Designing a minibinder for the methylmalonyl-CoA carboxyltransferase 1.3S subunit

The target is the methylmalonyl-CoA carboxyltransferase 1.3S subunit from Rhodoplanes serenus.

Target sequence: MAPAAPAAKGAGPSGGADDRLAPLAGVVLEVSVSVGDSVDVDDQVVVLEAMKMKTVIGAHKAGKVTGVHVKSGDAVDADQPLVTIS

Starting minibinder: GAEFRRAKAALAERAERDLRDWARNSPEHRERIRLMQEFFENFVENGDDPEDFRLFARNYESLRRRVERQ

Co-folded model of the target and the binder:
């Protein structure tokens, strides 16, 4: 089996319940976690800006961050995966 | 201008009604509805910026499509 791509920010999105999705469209101001971090429910993972308001996005489950799919400055749509927590 | 204010008022009326109904009827979308309610309040009070109007409208339509998906 071929190995994963060399420049990955962790694995890609799982496509399931482990993905924390953006609840709304906006711009990423801050990514607060890295692959390998342990988080609890509601721990800050991303800060989005929409309509000049900051929205703190918390972890949707406890677990380990296994993927980070966005960076500061990225525009995101609603339902776009932000991080994966396993 | 006057056209922007009219469009804003029309969207605000629809969104206020829909968000209230969805909060009652669509518990599976509670987080998104609550966030949209917060943005609705900011949109009404501070919505002079056409980019804020467009972003609010985009998010409102996205949520509406999710709720109506069933």
């Amino acid at each position: 089996m071929a190995p994963a791509a060399p420049a990955a920010k962790g694995a890609g999105p799982s496509g399931g319940a482990d993905d924390r999705l953006a609840p709304l469209a906006g711009v990423v101001l801050e990514v607060s976690v890295s692959v390998g971090d342990s988080v609890d429910v509601d721990d800050q993972v991303v800060v989005l800006e929409a309509m000049k308001m900051k929205t703190v996005i918390g972890a949707h489950k406890a677990g380990k961050v296994t993927g980070v799919h966005v960076k500061s400055g990225d525009a995101v749509d609603a339902d776009q995966p932000l991080v994966t927590i396993s | 201008g006057a056209e922007f204010r009219r469009a804003k008022a029309a969207l605000a009326e629809r969104a206020e009604r829909d968000l209230r109904d969805w909060a009652r009827n669509s518990p599976e979308h509670r987080e998104r509805i609550r966030l949209m309610q917060e943005f609705f309040e900011n949109f009404v009070e501070n919505g002079d910026d056409p980019e804020d109007f467009r972003l609010f409208a985009r998010n409102y339509e996205s949520l509406r499509r999710r709720v109506e998906r069933q």

All structures and effects here are computed, not measured, and rest on how a structure prediction rates the interface.

1. The first design is E38R+N46K. In the starting binder, E38 on helix 2 grazes the target's M53, while N46 sits in a loop with no lasting target contact. Predicted affinity decreases, so the starting sequence remains the baseline. R38 rests against M53 and K46 finds no partner. Other contacts shift: the binder's F39 trades the target's L24 and A50 for K52, and its N42 loses a hydrogen bond to the backbone of target M51. That rearrangement may be the cost, though it cannot be assigned to either change.

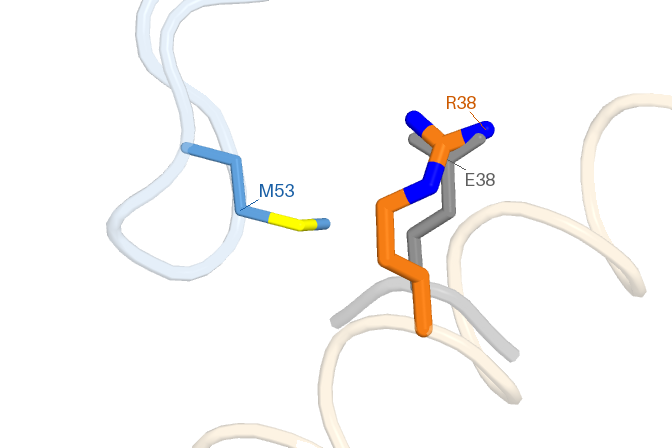
E38R beside the target's M53, with the old side chain in gray, the new one in orange and the target in blue. Here and below, any dashes link polar atoms that lie close in one sampled model; only those that persist from model to model count as bonds in the text.

2. L55A shortens a helix 3 leucine that lies against the target's A25, A50 and M51. The change is computed to be unfavorable. Alanine keeps only a faint contact with M51, and the binder's F39 and N42 again lose some of their hold, despite new contacts elsewhere. A methyl group is probably too small to cover this nonpolar patch.

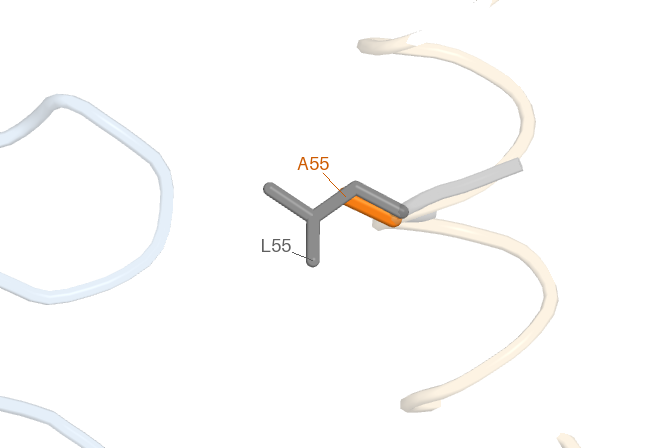
L55A, with the old binder laid onto the new pose and no target residue near enough to draw.

3. Next comes R32V+F56R. On helix 2, R32 leans on the target's P23 and forms a salt bridge with its D79; on helix 3, F56 meets target M51. Predicted binding is greatly reduced, and the binder can no longer be placed reliably. Putting a charge where an aromatic ring met methionine is a plausible cause, but the two changes are not tested separately.

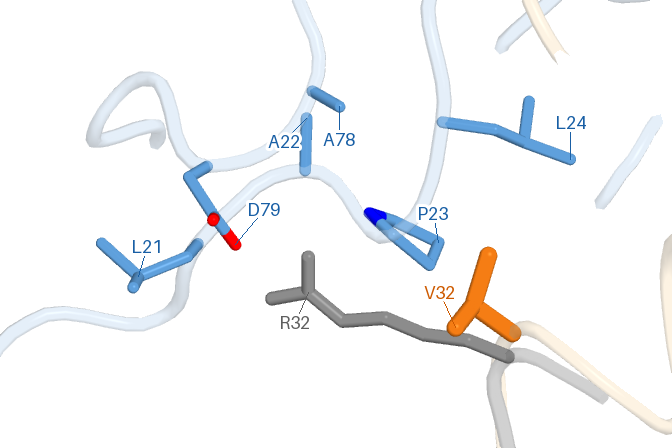
R32V and the surrounding target residues, including P23 and D79.

4. E31D+L55Y shortens the helix 2 glutamate that pairs with the target's R20 and puts a ring in place of the leucine facing target A25, A50 and M51. The pair is predicted to be very harmful. No trustworthy arrangement emerges, so there are no new contacts to read. Tyrosine may be too bulky and rigid for the patch, aspartate may fall short of R20, or both.

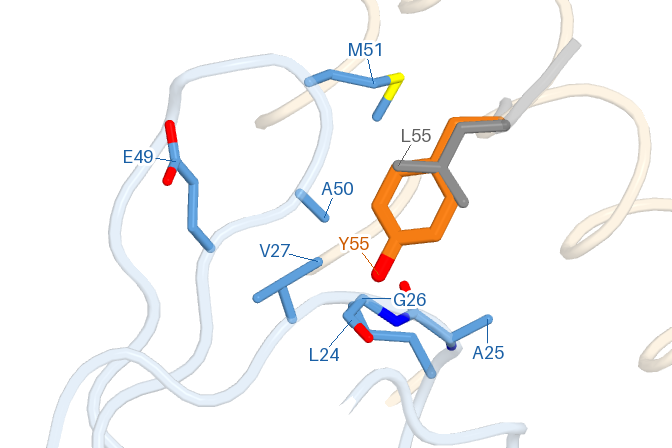
L55Y laid onto the earlier design's pose, near target residues including A25, A50 and M51.

5. F56I replaces the binder's ring against target M51 with a branched aliphatic side chain. This is predicted to diminish binding. Isoleucine still reaches M51, so the contacts alone do not explain the loss. Aromatic rings often interact well with methionine's sulfur, and that may be what isoleucine lacks.

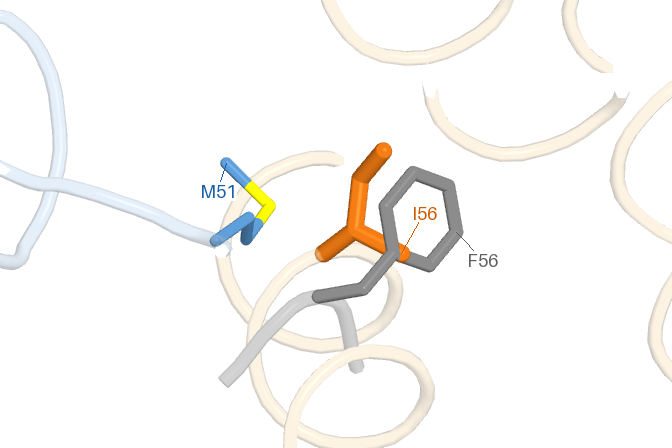
F56I next to the target's M51.

6. N42R alters a helix 2 asparagine that hydrogen bonds to the backbone of target M51 and sits against M53. Predicted binding is essentially unchanged, and the baseline keeps N42. Arginine only skims the two methionines, and the hydrogen bond is gone. That bond seems to contribute little, perhaps because water can satisfy the same groups.

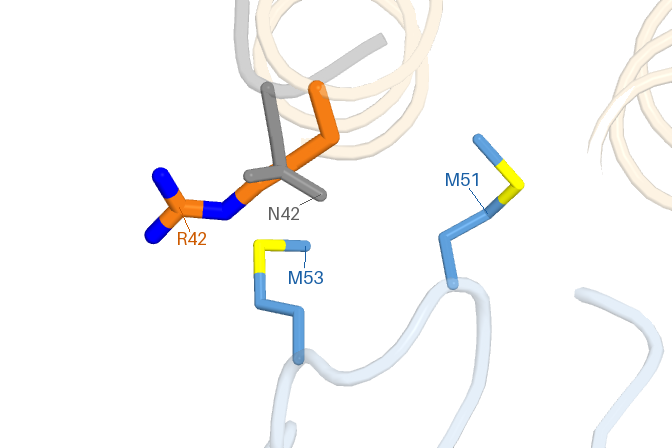
N42R with the target's M51 and M53.

7. E31P+R32M changes neighbors on helix 2 that form salt bridges with the target's R20 and D79, respectively; R32 also touches target P23. Predicted affinity decreases sharply, and the binder's position becomes uncertain. Neither new side chain can make a salt bridge, and proline lacks the backbone NH used in helical hydrogen bonds. Lost charge pairing or a distorted helix could be responsible.

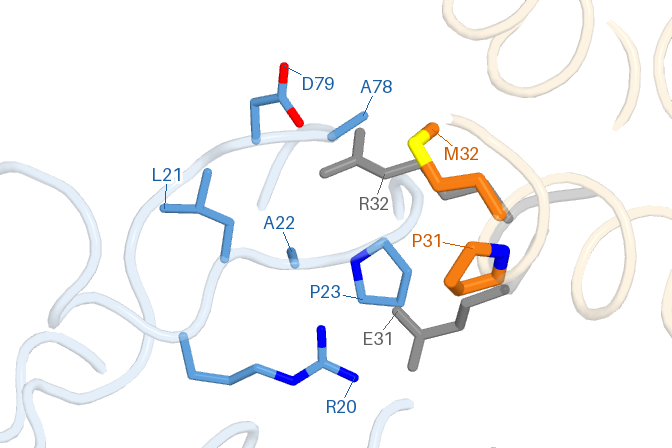
E31P+R32M near target residues including R20, P23 and D79.

8. D52S+R58A removes two charges from helix 3, where D52 pairs with the target's K52 and R58 with its D77. The design is computed to be unfavorable. S52 just brushes target M51, A58 has no steady partner, and the binder's L55 slips off target A50 and M51. The binder's R32 gains hydrogen bonds to the target backbone at A22 and P23, but these apparently do not make up for the losses.

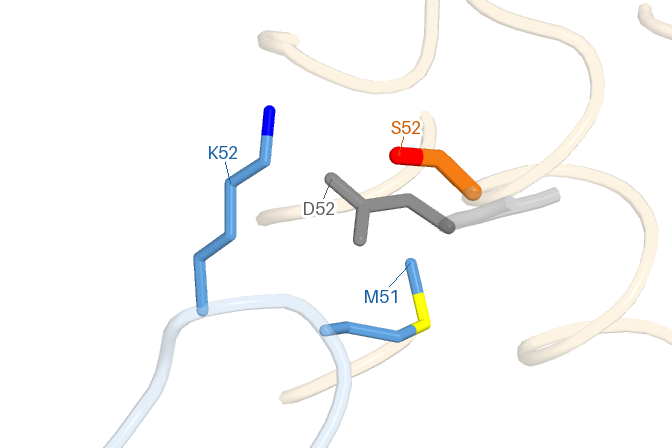
D52S alongside the target's M51 and K52.

9. In L55R+R66H, both changes again fall on helix 3: L55 covers the target's A25, A50 and M51, and R66 forms a salt bridge with its D79. Predicted binding is reduced. R55 makes only glancing contact with M51, as does H66 with D79. A charged group likely suits the nonpolar patch poorly, while the shorter, mostly neutral histidine is a weak substitute for arginine. Either could account for the result.

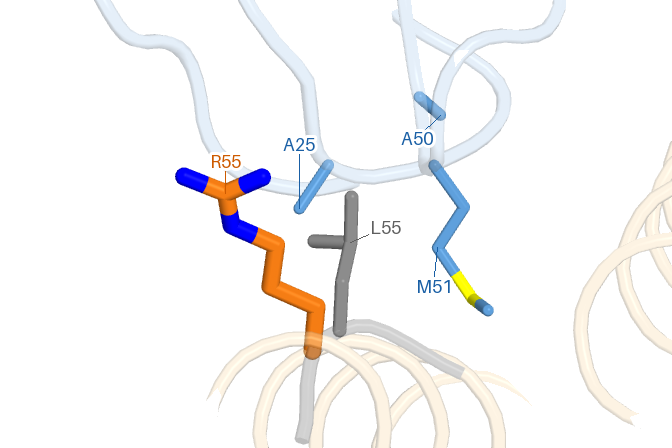
L55R with the target's A25, A50 and M51.

10. L35W+D52W introduces two tryptophans. One replaces a helix 2 leucine nestled among the target's P23, L24 and T55, and the other replaces the aspartate paired with target K52. Together they are predicted to diminish binding severely, leaving no dependable model of the complex. Crowding around binder position 35 is a reasonable guess, although the second ring and the lost salt bridge may also matter.

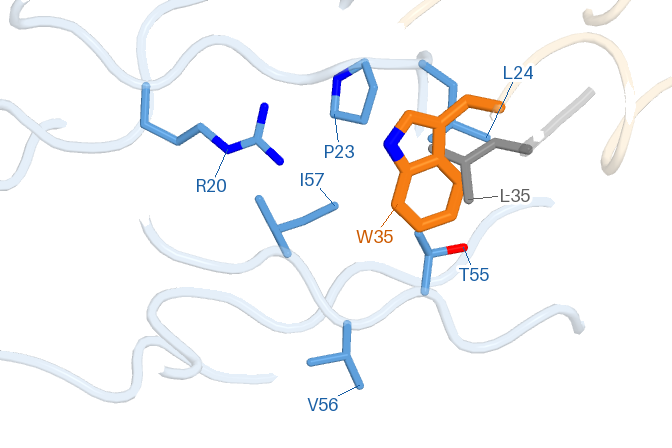
L35W among target residues including P23, L24 and T55.

11. E38A+L55M trims the glutamate at the edge of target M53 and swaps methionine for the leucine over target A25, A50 and M51. Predicted affinity increases, and this design becomes the baseline. A38 still hardly reaches M53, while M55 holds A25 and M51 but not A50, so the contacts offer no clear explanation. Flexible, nonpolar methionine may fit the patch more comfortably, or removing a charge beside M53 may help. Both changes carry forward, with the credit unresolved.

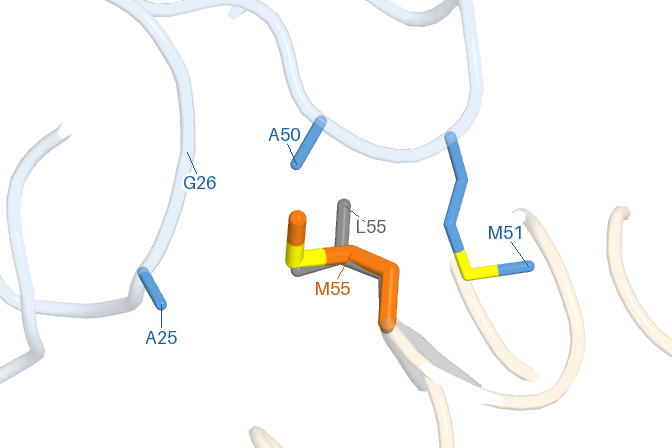
L55M beside the target's A25, G26, A50 and M51.

12. On this baseline comes R32Q+N59D. The binder's R32 contacts target P23 and D79, while N59 on helix 3 lies against target L24 and A25 and hydrogen bonds to the A25 backbone. The combination is computed to be strongly unfavorable, and no binding mode is predicted with confidence. Unlike asparagine, aspartate has no side-chain hydrogen bond donor, and it would bring a charge up against nonpolar residues. That makes N59D a suspect, though R32Q cannot be excluded.

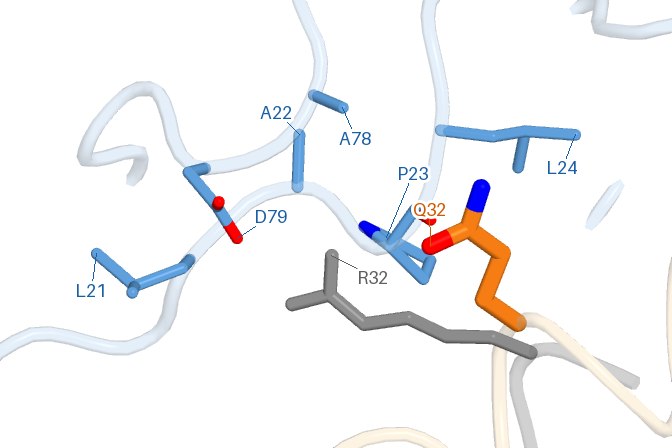
R32Q with nearby target residues, including P23 and D79.

13. F39L puts a smaller hydrophobic residue on helix 2, where phenylalanine contacts the target's L24, A50, M51 and M53. Predicted binding is greatly improved, and F39L joins E38A+L55M in the baseline. Leucine keeps the same partners while its neighbors adjust: binder A38 settles onto target M53, N42 shifts its packing from M53 to M51, and L35 lets go of target L24. The likely reason is shape, with leucine filling the site in a way that lets the helix seat better than the ring did.

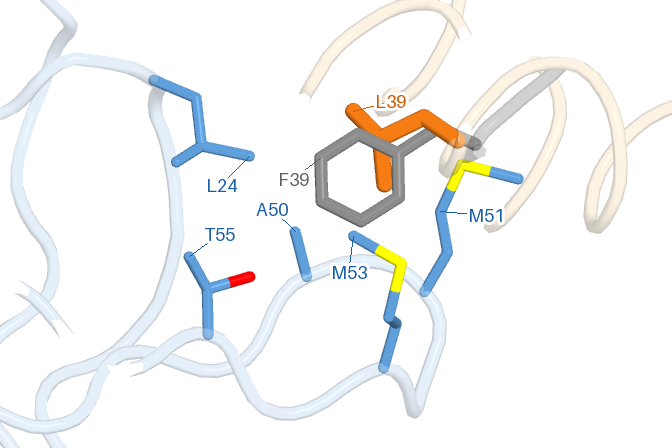
F39L amid the target's L24, A50, M51, M53 and T55.

14. F56M exchanges the helix 3 phenylalanine on target M51 for a flexible, sulfur-containing chain. Predicted affinity decreases steeply. M56 still touches M51, although the binder's N42 no longer does, a small difference for so large an effect. Taken with F56I, this suggests that being hydrophobic is not enough here, and that the broad, flat ring itself matters.

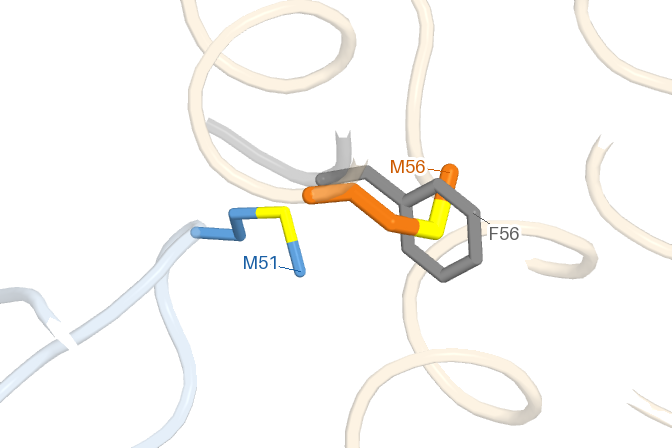
F56M and the target's M51.

15. R66Q places a neutral amide where the binder's arginine forms a salt bridge with target D79. The change is predicted to be harmful. Glutamine keeps only marginal contact with D79, while binder L35 regains target L24 and M55 picks up target G26. Because this is a single change, it is more direct evidence that the charge pair at position 66 is useful.

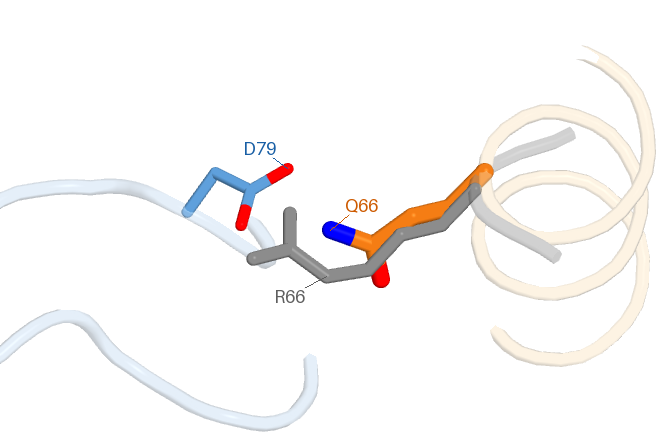
R66Q opposite the target's D79.

16. R66E+R69K reverses the charge of that same partner of target D79, and also changes R69, which lies near the end of helix 3 and only grazes D79. Predicted binding is reduced. E66 now holds a negative charge close to D79, and K69 makes no consistent contact. The missing salt bridge, possibly compounded by repulsion, is the likely cause and agrees with R66Q, though R69K may contribute.

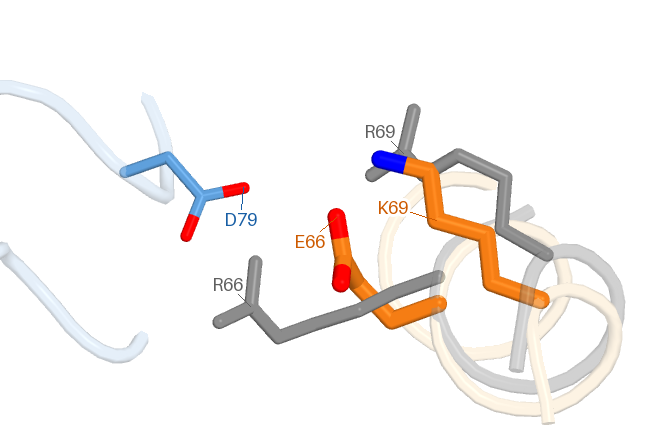
R66E+R69K with the target's D79.

17. F56L+N59F takes a ring away from one helix 3 position and adds one at another. In the baseline, F56 meets target M51, and N59 touches target L24 and A25 and bonds to the A25 backbone. This design is computed to be highly unfavorable. L56 retains M51, and F59 reaches L24, A25 and M51, but the hydrogen bond disappears and the binder's L39 loses L24, A50 and M51. The new ring appears to displace L39, and the earlier changes at 56 suggest that losing the old ring costs something too.

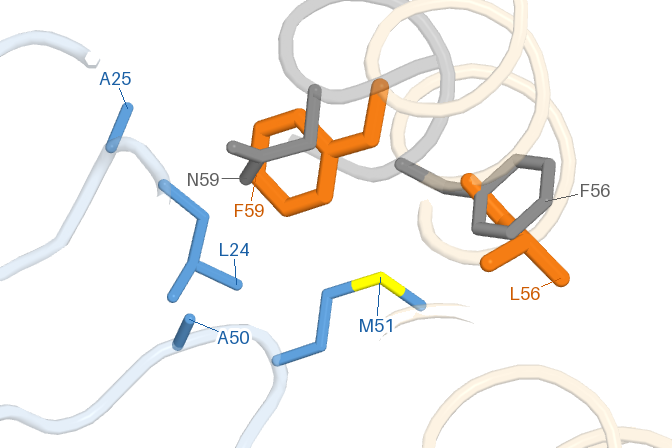
F56L+N59F near the target's L24, A25, A50 and M51.

18. H29L+R32P changes a binder loop histidine with no stable target contact, along with the arginine that touches target P23 and pairs with D79. The pair is predicted to be harmless but brings no clear gain, so the baseline stands. L29 finds no partner and P32 only brushes P23, while binder E31, L35 and M55 gain contacts with target P23, L24 and G26, respectively. Proline may be tolerated because it sits near the start of helix 2. R32 looks dispensable in this setting, hinting that the earlier losses with R32V, R32M and R32Q owe more to their companion changes.

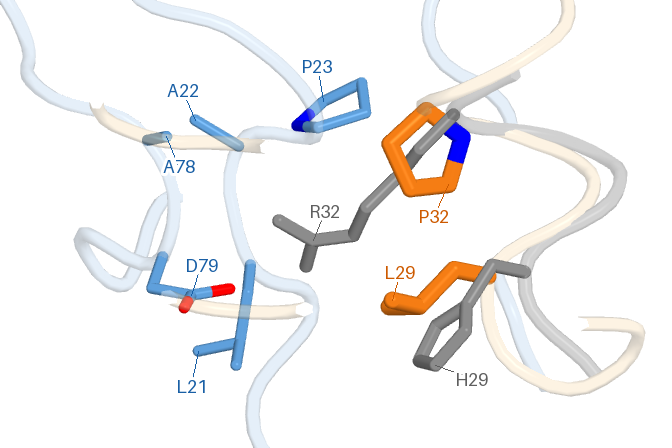
H29L+R32P with target residues including P23 and D79.

The best design overall is E38A+F39L+L55M, from design 13. Its predicted binding is much better than that of the starting binder, and its interface is modelled with confidence.

Final sequence: GAEFRRAKAALAERAERDLRDWARNSPEHRERIRLMQALFENFVENGDDPEDFRMFARNYESLRRRVERQ

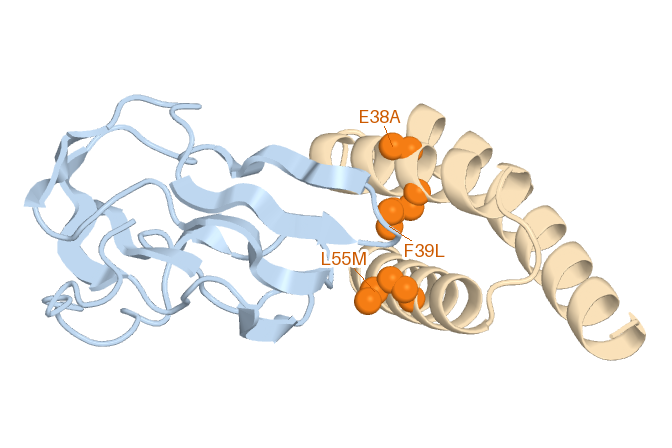
The whole final complex, with the target in pale blue, the binder in pale orange and the side chains of E38A+F39L+L55M as orange spheres.

For this target, the predictions favor a closely fitted nonpolar core around its M51, which the binder surrounds with L39, N42, F43, D52, M55 and F56. Each position has its own preference. At 39, facing the target's L24, A50, M51 and M53, leucine does far better than phenylalanine. At 56 the ring is preferred, and neither isoleucine nor methionine can replace it. Position 55 appears to need a medium-sized nonpolar chain, leucine or methionine; the gain with methionine comes together with alanine at 38, beside target M53.

Around that core, the predictions favor keeping the binder's R66 as a positive partner for target D79. They also support keeping binder N59 for its hydrogen bond to the target's A25 backbone, L35 against target P23 and T55, and the salt bridges from E31 and R58 to target R20 and D77, although that evidence comes only from paired changes. Binder positions 32 and 42 look more forgiving, so a salt bridge or hydrogen bond in a model is not necessarily an important one.

The changes to avoid, by these predictions, are removing the ring at binder position 56, shrinking 55 to alanine, and neutralizing or reversing the charge at 66. With less certainty, they also argue against charged residues at 55, 56 or 59 and bulky rings at 35, 55 or 59. On this surface, a side chain's fit appears to count for more than its size.